The target was a bacterial antibiotic biosynthesis monooxygenase.

Target sequence: MTVNVLAHFVARADRAEQLATLLTGLIAPTRAEAGCRMYTLWRNREDPRRFTMVETWDSDAALDTHLATPHVQNAVTKLDELLDEPLRLERCSNCGG

Starting nanobody, numbered sequentially along the chain: QVQLVESGGGLVQAGGSLRLSCVVSGSTSSRSIMGWYRQAPGKQRELVAAIISDGGTNYVDSVKGRFTISKDNAKKTVYLQMNSLKPEDTADYFCNLLTFGGTLRMVWGQGTQVTVSS

Computed backbone of the complex, before any changes:
Amino acid sequence: MTVNVLAHFVARADRAEQLATLLTGLIAPTRAEAGCRMYTLWRNREDPRRFTMVETWDSDAALDTHLATPHVQNAVTKLDELLDEPLRLERCSNCGG
Amino acid sequence: QVQLVESGGGLVQAGGSLRLSCVVSGSTSSRSIMGWYRQAPGKQRELVAAIISDGGTNYVDSVKGRFTISKDNAKKTVYLQMNSLKPEDTADYFCNLLTFGGTLRMVWGQGTQVTVSS
């Protein structure tokens, strides 16, 4: 069963561009993972400190594998300096569409 | 509350082996990923190896074939077997737990020093 994920990021003041660079850097290596169906970064137009990664994975195991990769693990260690609040990760079921 | 306690570090000659242990205490009820990180003087902390719930593993290229991460769920312990050690493996080694049931959080141990002499 596929897993849909919304990962929500809120940058600290004056750190939004650094966060954008870090998150954008995850896109290519993540899309190269075998279990990745979709991985797209959106930036909130009303509050540009807010970003959402919209993701679809083949399975829970594929998501776990993604989170265990060096590119994600190393990025997560840097997020503590950039985020104003803990990263919120929602696993979602398709309700329509 | 989750606590991680590392052990097994020390001084070893190049080519030698060490086995690190990380005992997990406290309750984890969500999916999680365990890992080992290292930090050499003047460098950023970096991933060495990670293991997921179903036993799948990931390694950074510099340790592939030399290091093995494993776990014993009954003992709540994660291991790092380090073989063919090189001086560039010298670092503080940290056990890590990544949880992601709602918010994504990393929990760190205190670290154990590994020194590889040439």

All structures and effects on binding were computed rather than measured.

The first candidate, Arg31Asn/Ile33Val, altered the binder's CDR1, where Arg31 formed a salt bridge with target Asp64 near the like-charged Arg91, and Ile33 lay against target Leu67 and Ala68. The predicted interaction suffered. Val33 kept both contacts, whereas Asn31 only grazed target Arg91, suggesting that losing the arginine cost more than any relief from repulsion.

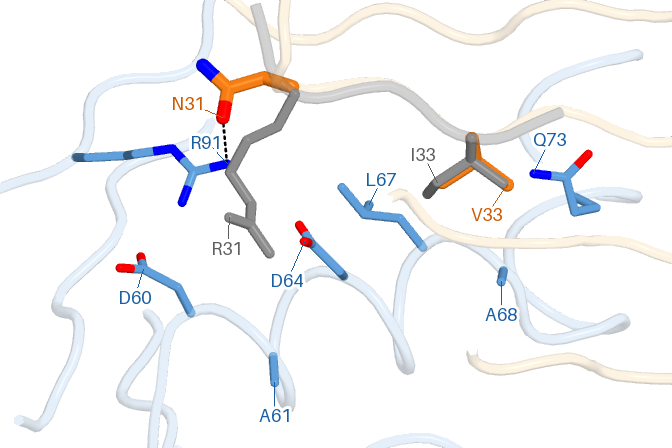
Arg31Asn/Ile33Val, with old side chains in gray, new ones in orange and target residues, including Asp64, Leu67 and Arg91, in blue. The close-ups each come from a single predicted structure, whose polar contacts are dashed; the description keeps to bonds found in a majority of the models.

Arg31Asn/Met106Gln, also made from the starting design, paired the same loss of charge with replacement of a CDR3 methionine resting on target Val76 and Thr77. The predicted outcome was a large loss of affinity. The complex could not be modelled reliably, so no contacts explained the result.

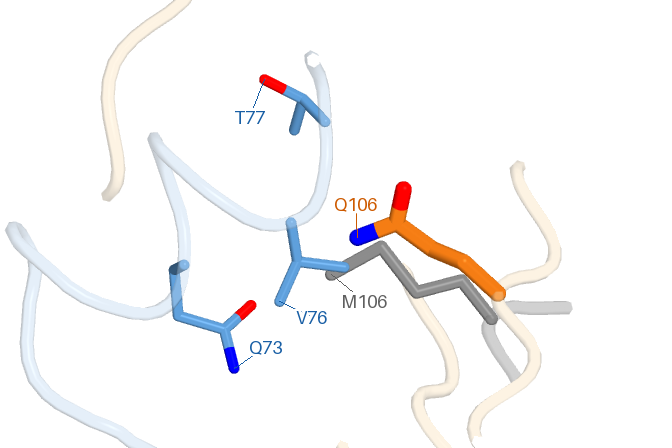
Met106Gln beside target Gln73, Val76 and Thr77.

Arg31Lys/Asn58Ala changed the salt-bridging arginine and a CDR2 asparagine contacting target Ala68. In predicted binding, it was a step backward from the running best. Lys31 preserved the bridge, but Ala58 hardly reached target Ala68 and binder Ala50 lost contact with it, so looser packing may have contributed.

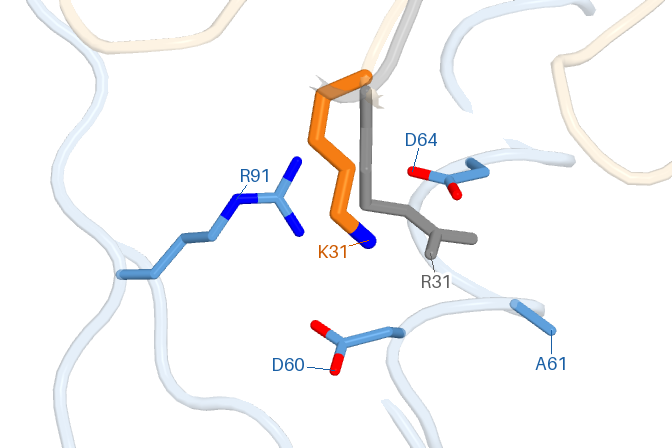
Arg31Lys with target Asp60, Asp64 and Arg91.

Thr103Ile/Leu104Val lay in CDR3, where Thr103 touched target Pro86, and Leu104 contacted target Val76 and Leu87, sharing a backbone hydrogen bond with the latter. The modelled interaction benefited, and this candidate became the running best. Ile103 reached target Arg88 as well as Pro86, while Val104 kept the backbone bond and exchanged target Val76 for Leu89. Nonpolar, beta-branched residues plausibly suited pairing with the target strand, although neither mutation was tested alone.

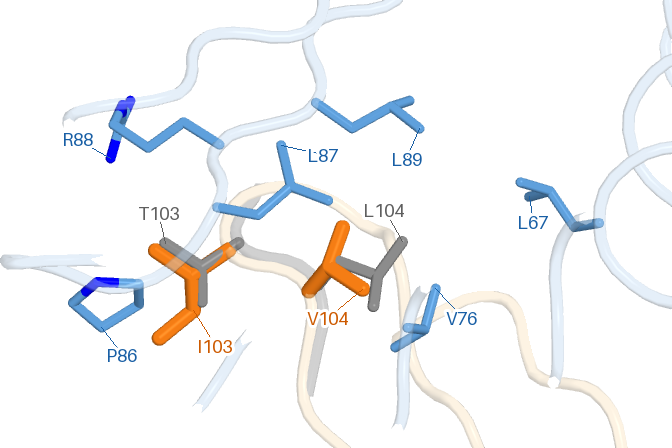
Thr103Ile/Leu104Val along target Pro86, Leu87, Arg88 and Leu89.

Ile33Asn/Gly102Leu replaced an isoleucine now touching target Asp64, Leu67 and Ala68, and a glycine whose backbone paired with target Leu89. A large loss of affinity was predicted. Leu102 retained the pairing and met target Arg88, while Asn33 traded its packing for a hydrogen bond to the backbone of target Asp64, probably a poor exchange.

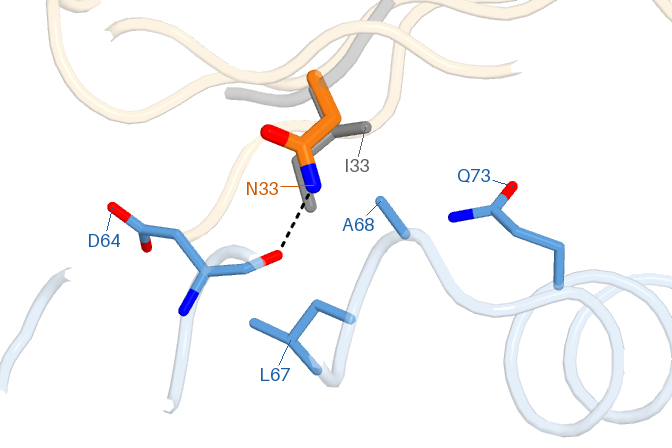
Ile33Asn facing target Asp64, Leu67 and Ala68.

In Phe100Leu/Val104Thr, the original residues contacted target Leu67 and the target strand at Leu87 and Leu89, respectively. Computed binding fell far behind the running best. Leu100 still met target Leu67, and Thr104 kept the backbone bond but lost target Leu89. Either the missing aromatic ring or a hydroxyl among leucines could have been responsible.

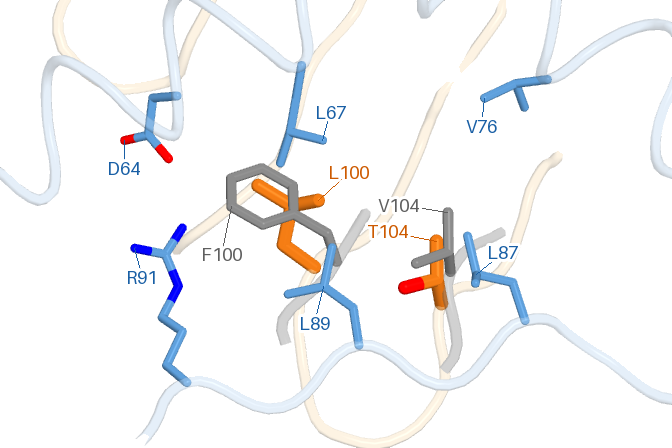
Phe100Leu/Val104Thr with target Leu67, Leu87 and Leu89.

Leu98His/Met106His replaced a leucine at the fringe of target Leu67, Gln73 and Val76, and the methionine on target Val76 and Thr77. The predicted interaction suffered greatly. His98 touched target Val76 and hydrogen-bonded to Gln73, while His106 gave up the methionine's contacts for a bond to target Asp80. These bonds apparently did not repay the cost of placing polar rings against a partly nonpolar helix face.

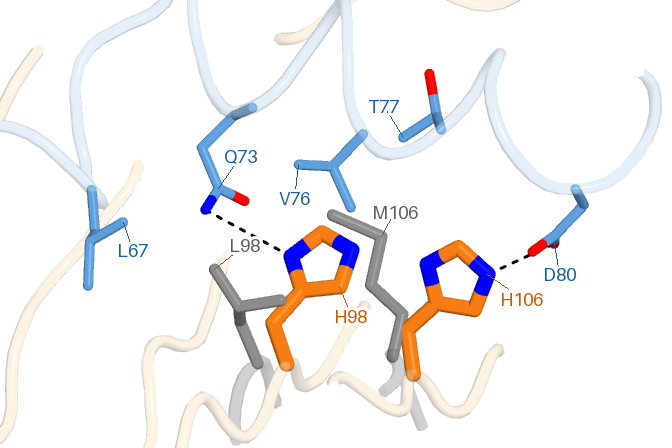
Leu98His/Met106His near target Gln73, Val76, Thr77 and Asp80.

Ala50Glu/Ile103Val changed an alanine against target Ala68 and the isoleucine spanning target Pro86 and Arg88. The computed outcome was a large drop in affinity. No dependable arrangement of the complex emerged, leaving the cause open, though glutamate may have been too large and charged for the alanine's place.

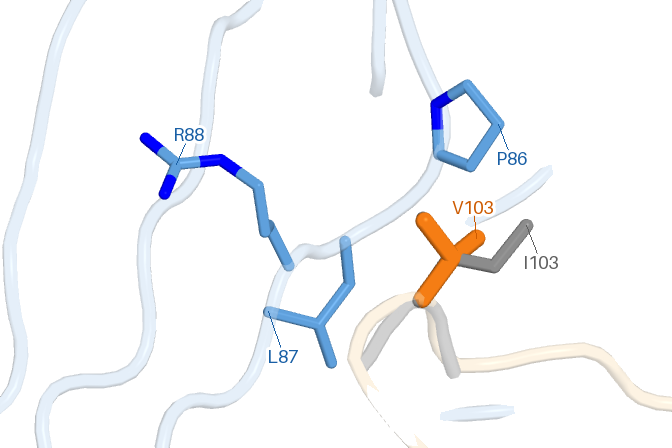
Ile103Val beside target Pro86, Leu87 and Arg88.

Ile33Ala/Ser53Gly shortened the isoleucine on target Asp64, Leu67 and Ala68, and a CDR2 serine that brushed the same aspartate. In modelled binding, this was a long step backward. Ala33 retained only target Ala68, and Gly53 made no lasting contact, consistent with a need for nonpolar bulk at position 33.

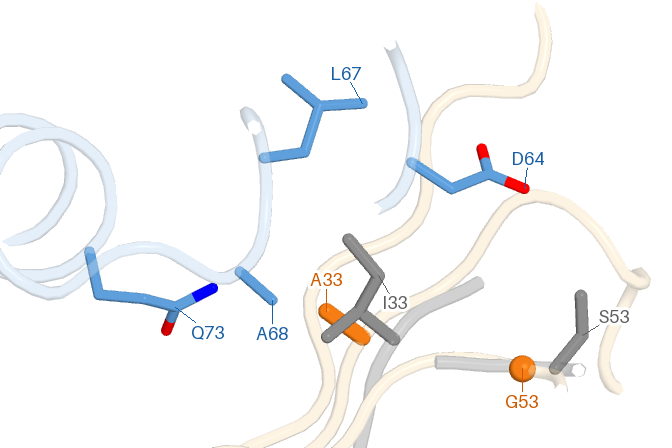
Ile33Ala/Ser53Gly with target Asp64, Leu67 and Ala68.

Arg31Asn/Met106Gln was then applied to the running best, in which Arg31 touched target Asp60 and Arg91 and bridged to Asp64, while Met106 covered target Val76 and Thr77. The predicted interaction deteriorated sharply. Asn31 was almost disengaged and Gln106 kept only target Val76, so reduced contact at both sites probably mattered.

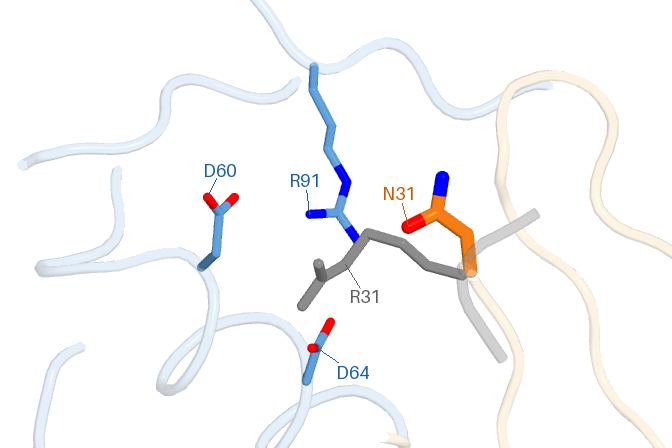
Arg31Asn with target Asp60, Asp64 and Arg91.

Arg31Asn/Ile33Val was likewise repeated, replacing that arginine and the isoleucine on target Asp64, Leu67 and Ala68. The predicted outcome was a loss of affinity. Neither new residue contacted target Asp64, which suggested a weaker hold by CDR1 on the helix.

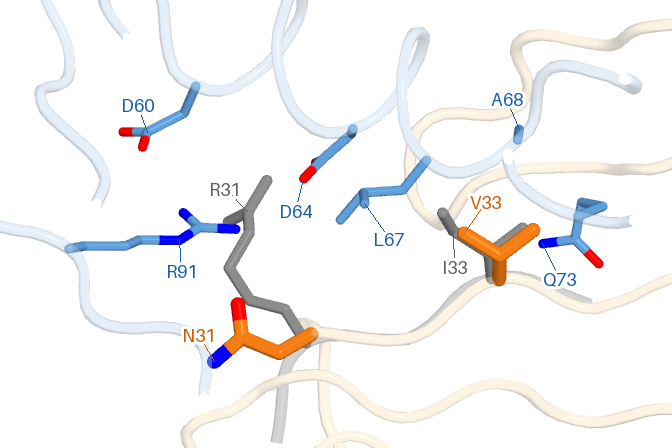
Arg31Asn/Ile33Val near target Asp64, Leu67, Ala68 and Arg91.

Asn58His/Met106Tyr introduced rings where asparagine met target Ala68 and Pro70 and methionine met target Val76 and Thr77. Expected binding was far poorer than for the running best. His58 scarcely touched the target, while Tyr106 gained a hydrogen bond to target Asp80 but lost Thr77. The rigid rings may have fitted less well than the side chains they replaced.

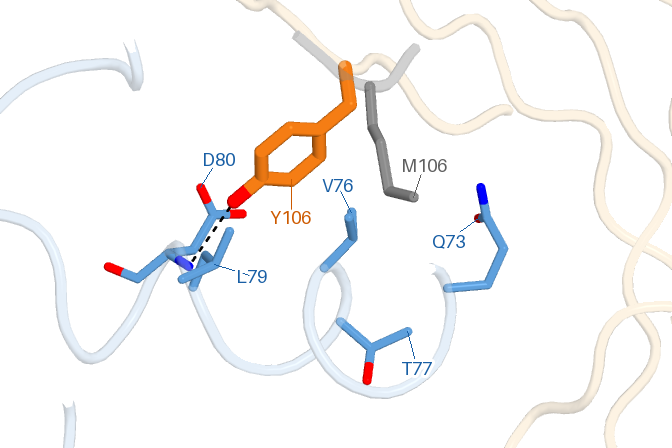
Met106Tyr with target Val76, Thr77 and Asp80.

Ile33Phe/Gly101Gln enlarged the residue on target Asp64, Leu67 and Ala68, and a glycine just within reach of target Arg91. The modelled interaction suffered badly. Phe33 kept its partners and Gln101 had no stable one, but binder Ala50, Ile52 and Asn58 each lost a helix contact. The larger ring may have held CDR2 away.

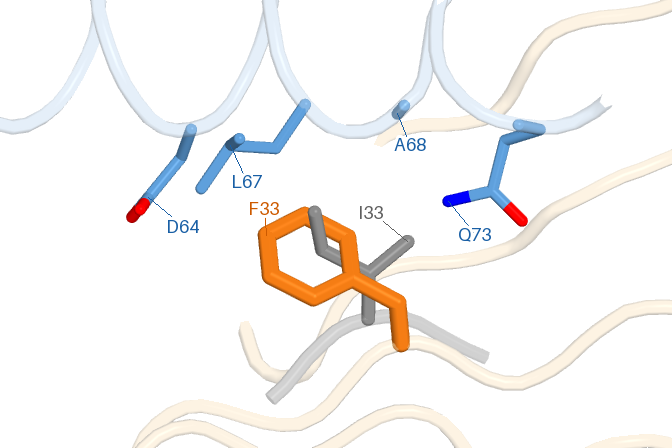
Ile33Phe facing target Asp64, Leu67 and Ala68.

Leu98Ile/Gly102Thr changed the leucine bordering target Leu67, Gln73 and Val76, and the glycine paired with target Leu89. A gain of affinity was predicted, and both mutations joined the running best. Ile98 settled against target Val76, Thr102 kept the pairing, and binder Phe100 gained contact with target Val76 and a backbone hydrogen bond to Arg91. A better-seated CDR3 seemingly outweighed the accompanying loss of binder Arg31's salt bridge.

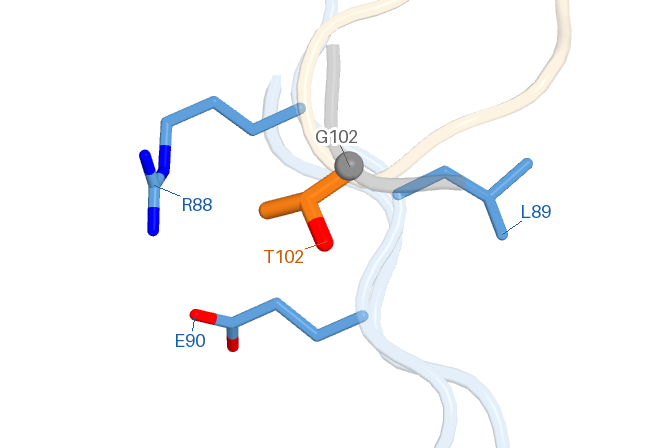
Gly102Thr alongside target Arg88, Leu89 and Glu90.

Tyr59Phe/Gly101Glu involved residues in marginal contact, the first with target Pro70 and the second with target Leu89 and Arg91. In predicted binding it was neither a clear gain nor a loss, and it was not retained. Both new residues stayed peripheral, which probably explained the tolerance.

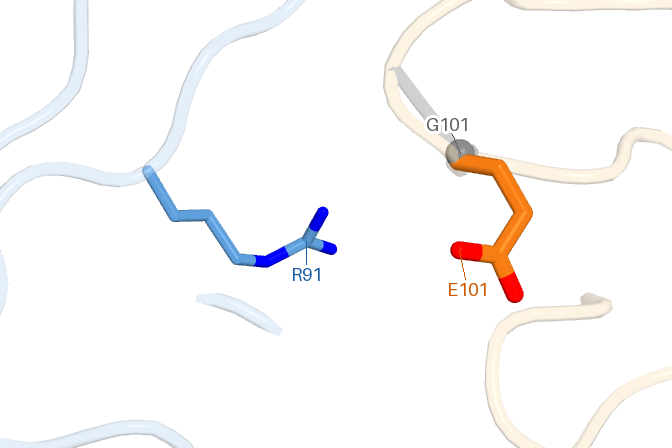
Gly101Glu near target Arg91.

Asn58Glu/Gly101Asp replaced the asparagine on target Ala68 and Pro70 together with the same peripheral glycine. The computed interaction benefited, making this the running best. Glu58 lay against target Ala68 and Thr69, while Asp101 only skirted target Leu89 and Arg91. Shifted packing or longer-range attraction to that arginine may have helped, but no new salt bridge appeared.

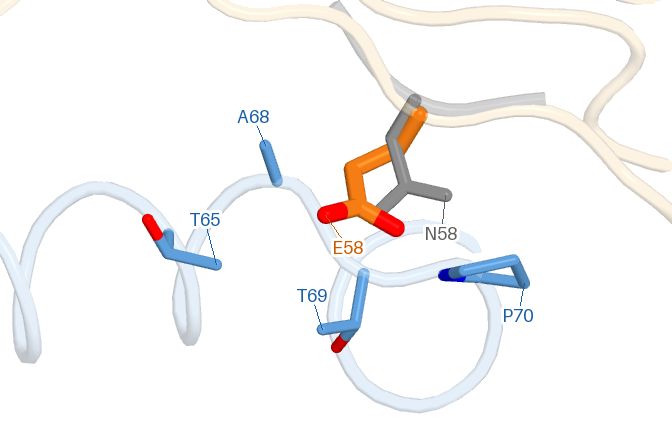
Asn58Glu with target Ala68, Thr69 and Pro70.

Arg31Ile/Tyr59Arg exchanged the arginine, now resting against target Arg91, and the tyrosine near target Pro70. The predicted outcome was a large loss of affinity. Neither replacement engaged the target firmly, and hydrogen bonds from binder Tyr37 to the target Gln73 backbone and from binder Leu47 to target Asn74 disappeared, suggesting a wider disturbance of the interface.

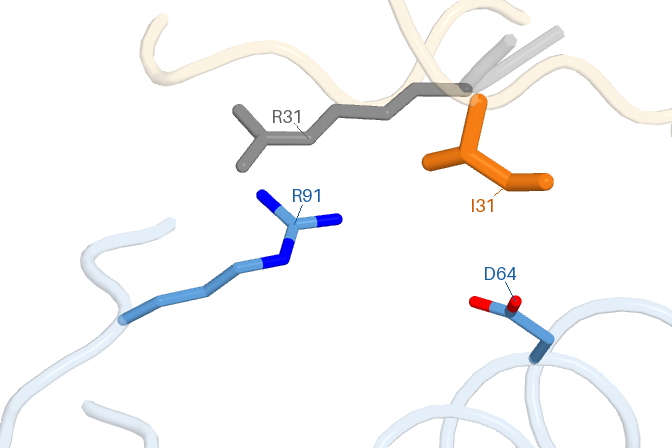
Arg31Ile with target Asp64 and Arg91.

The best design overall was therefore Asn58Glu/Leu98Ile/Gly101Asp/Gly102Thr/Thr103Ile/Leu104Val, which had a confidently modelled interface and was predicted to bind far better than the starting nanobody.

Final sequence: QVQLVESGGGLVQAGGSLRLSCVVSGSTSSRSIMGWYRQAPGKQRELVAAIISDGGTEYVDSVKGRFTISKDNAKKTVYLQMNSLKPEDTADYFCNLITFDTIVRMVWGQGTQVTVSS

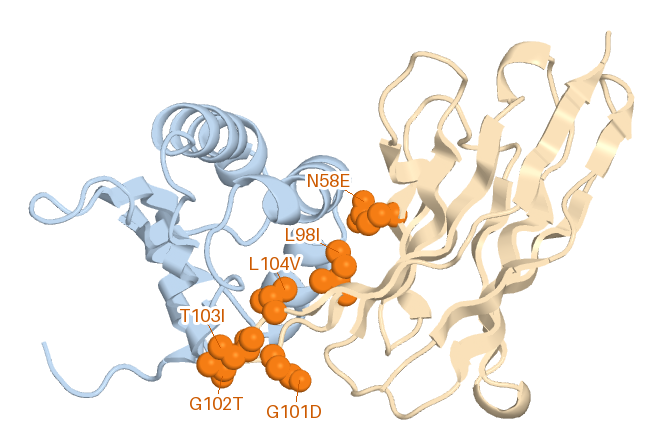
The final complex, with the target in pale blue, the binder in pale orange and the mutated side chains as orange spheres.

The predictions favored a CDR3 whose backbone at positions 102 and 104 paired with target Leu89 and Leu87, with beta-branched residues at 98 and 102 to 104. Along the target's helices they favored nonpolar side chains: Ile33 on target Leu67 and Ala68, Ile98 and Phe100 on target Val76, and Met106 on target Thr77. Acidic residues at 58 and 101 were favored as a pair. Binder Tyr37, Leu47, Ile52, Val60 and Trp108 also carried the interface but were never varied.

Because mutations always came in pairs, individual preferences remained inferences. Within that limit, the predictions favored keeping Arg31, even without its salt bridge, and avoiding smaller, polar or aromatic residues at 33, glutamate at 50, and polar replacements at 98, 104 and 106. Candidates that traded nonpolar packing for new side-chain hydrogen bonds were consistently predicted to bind worse.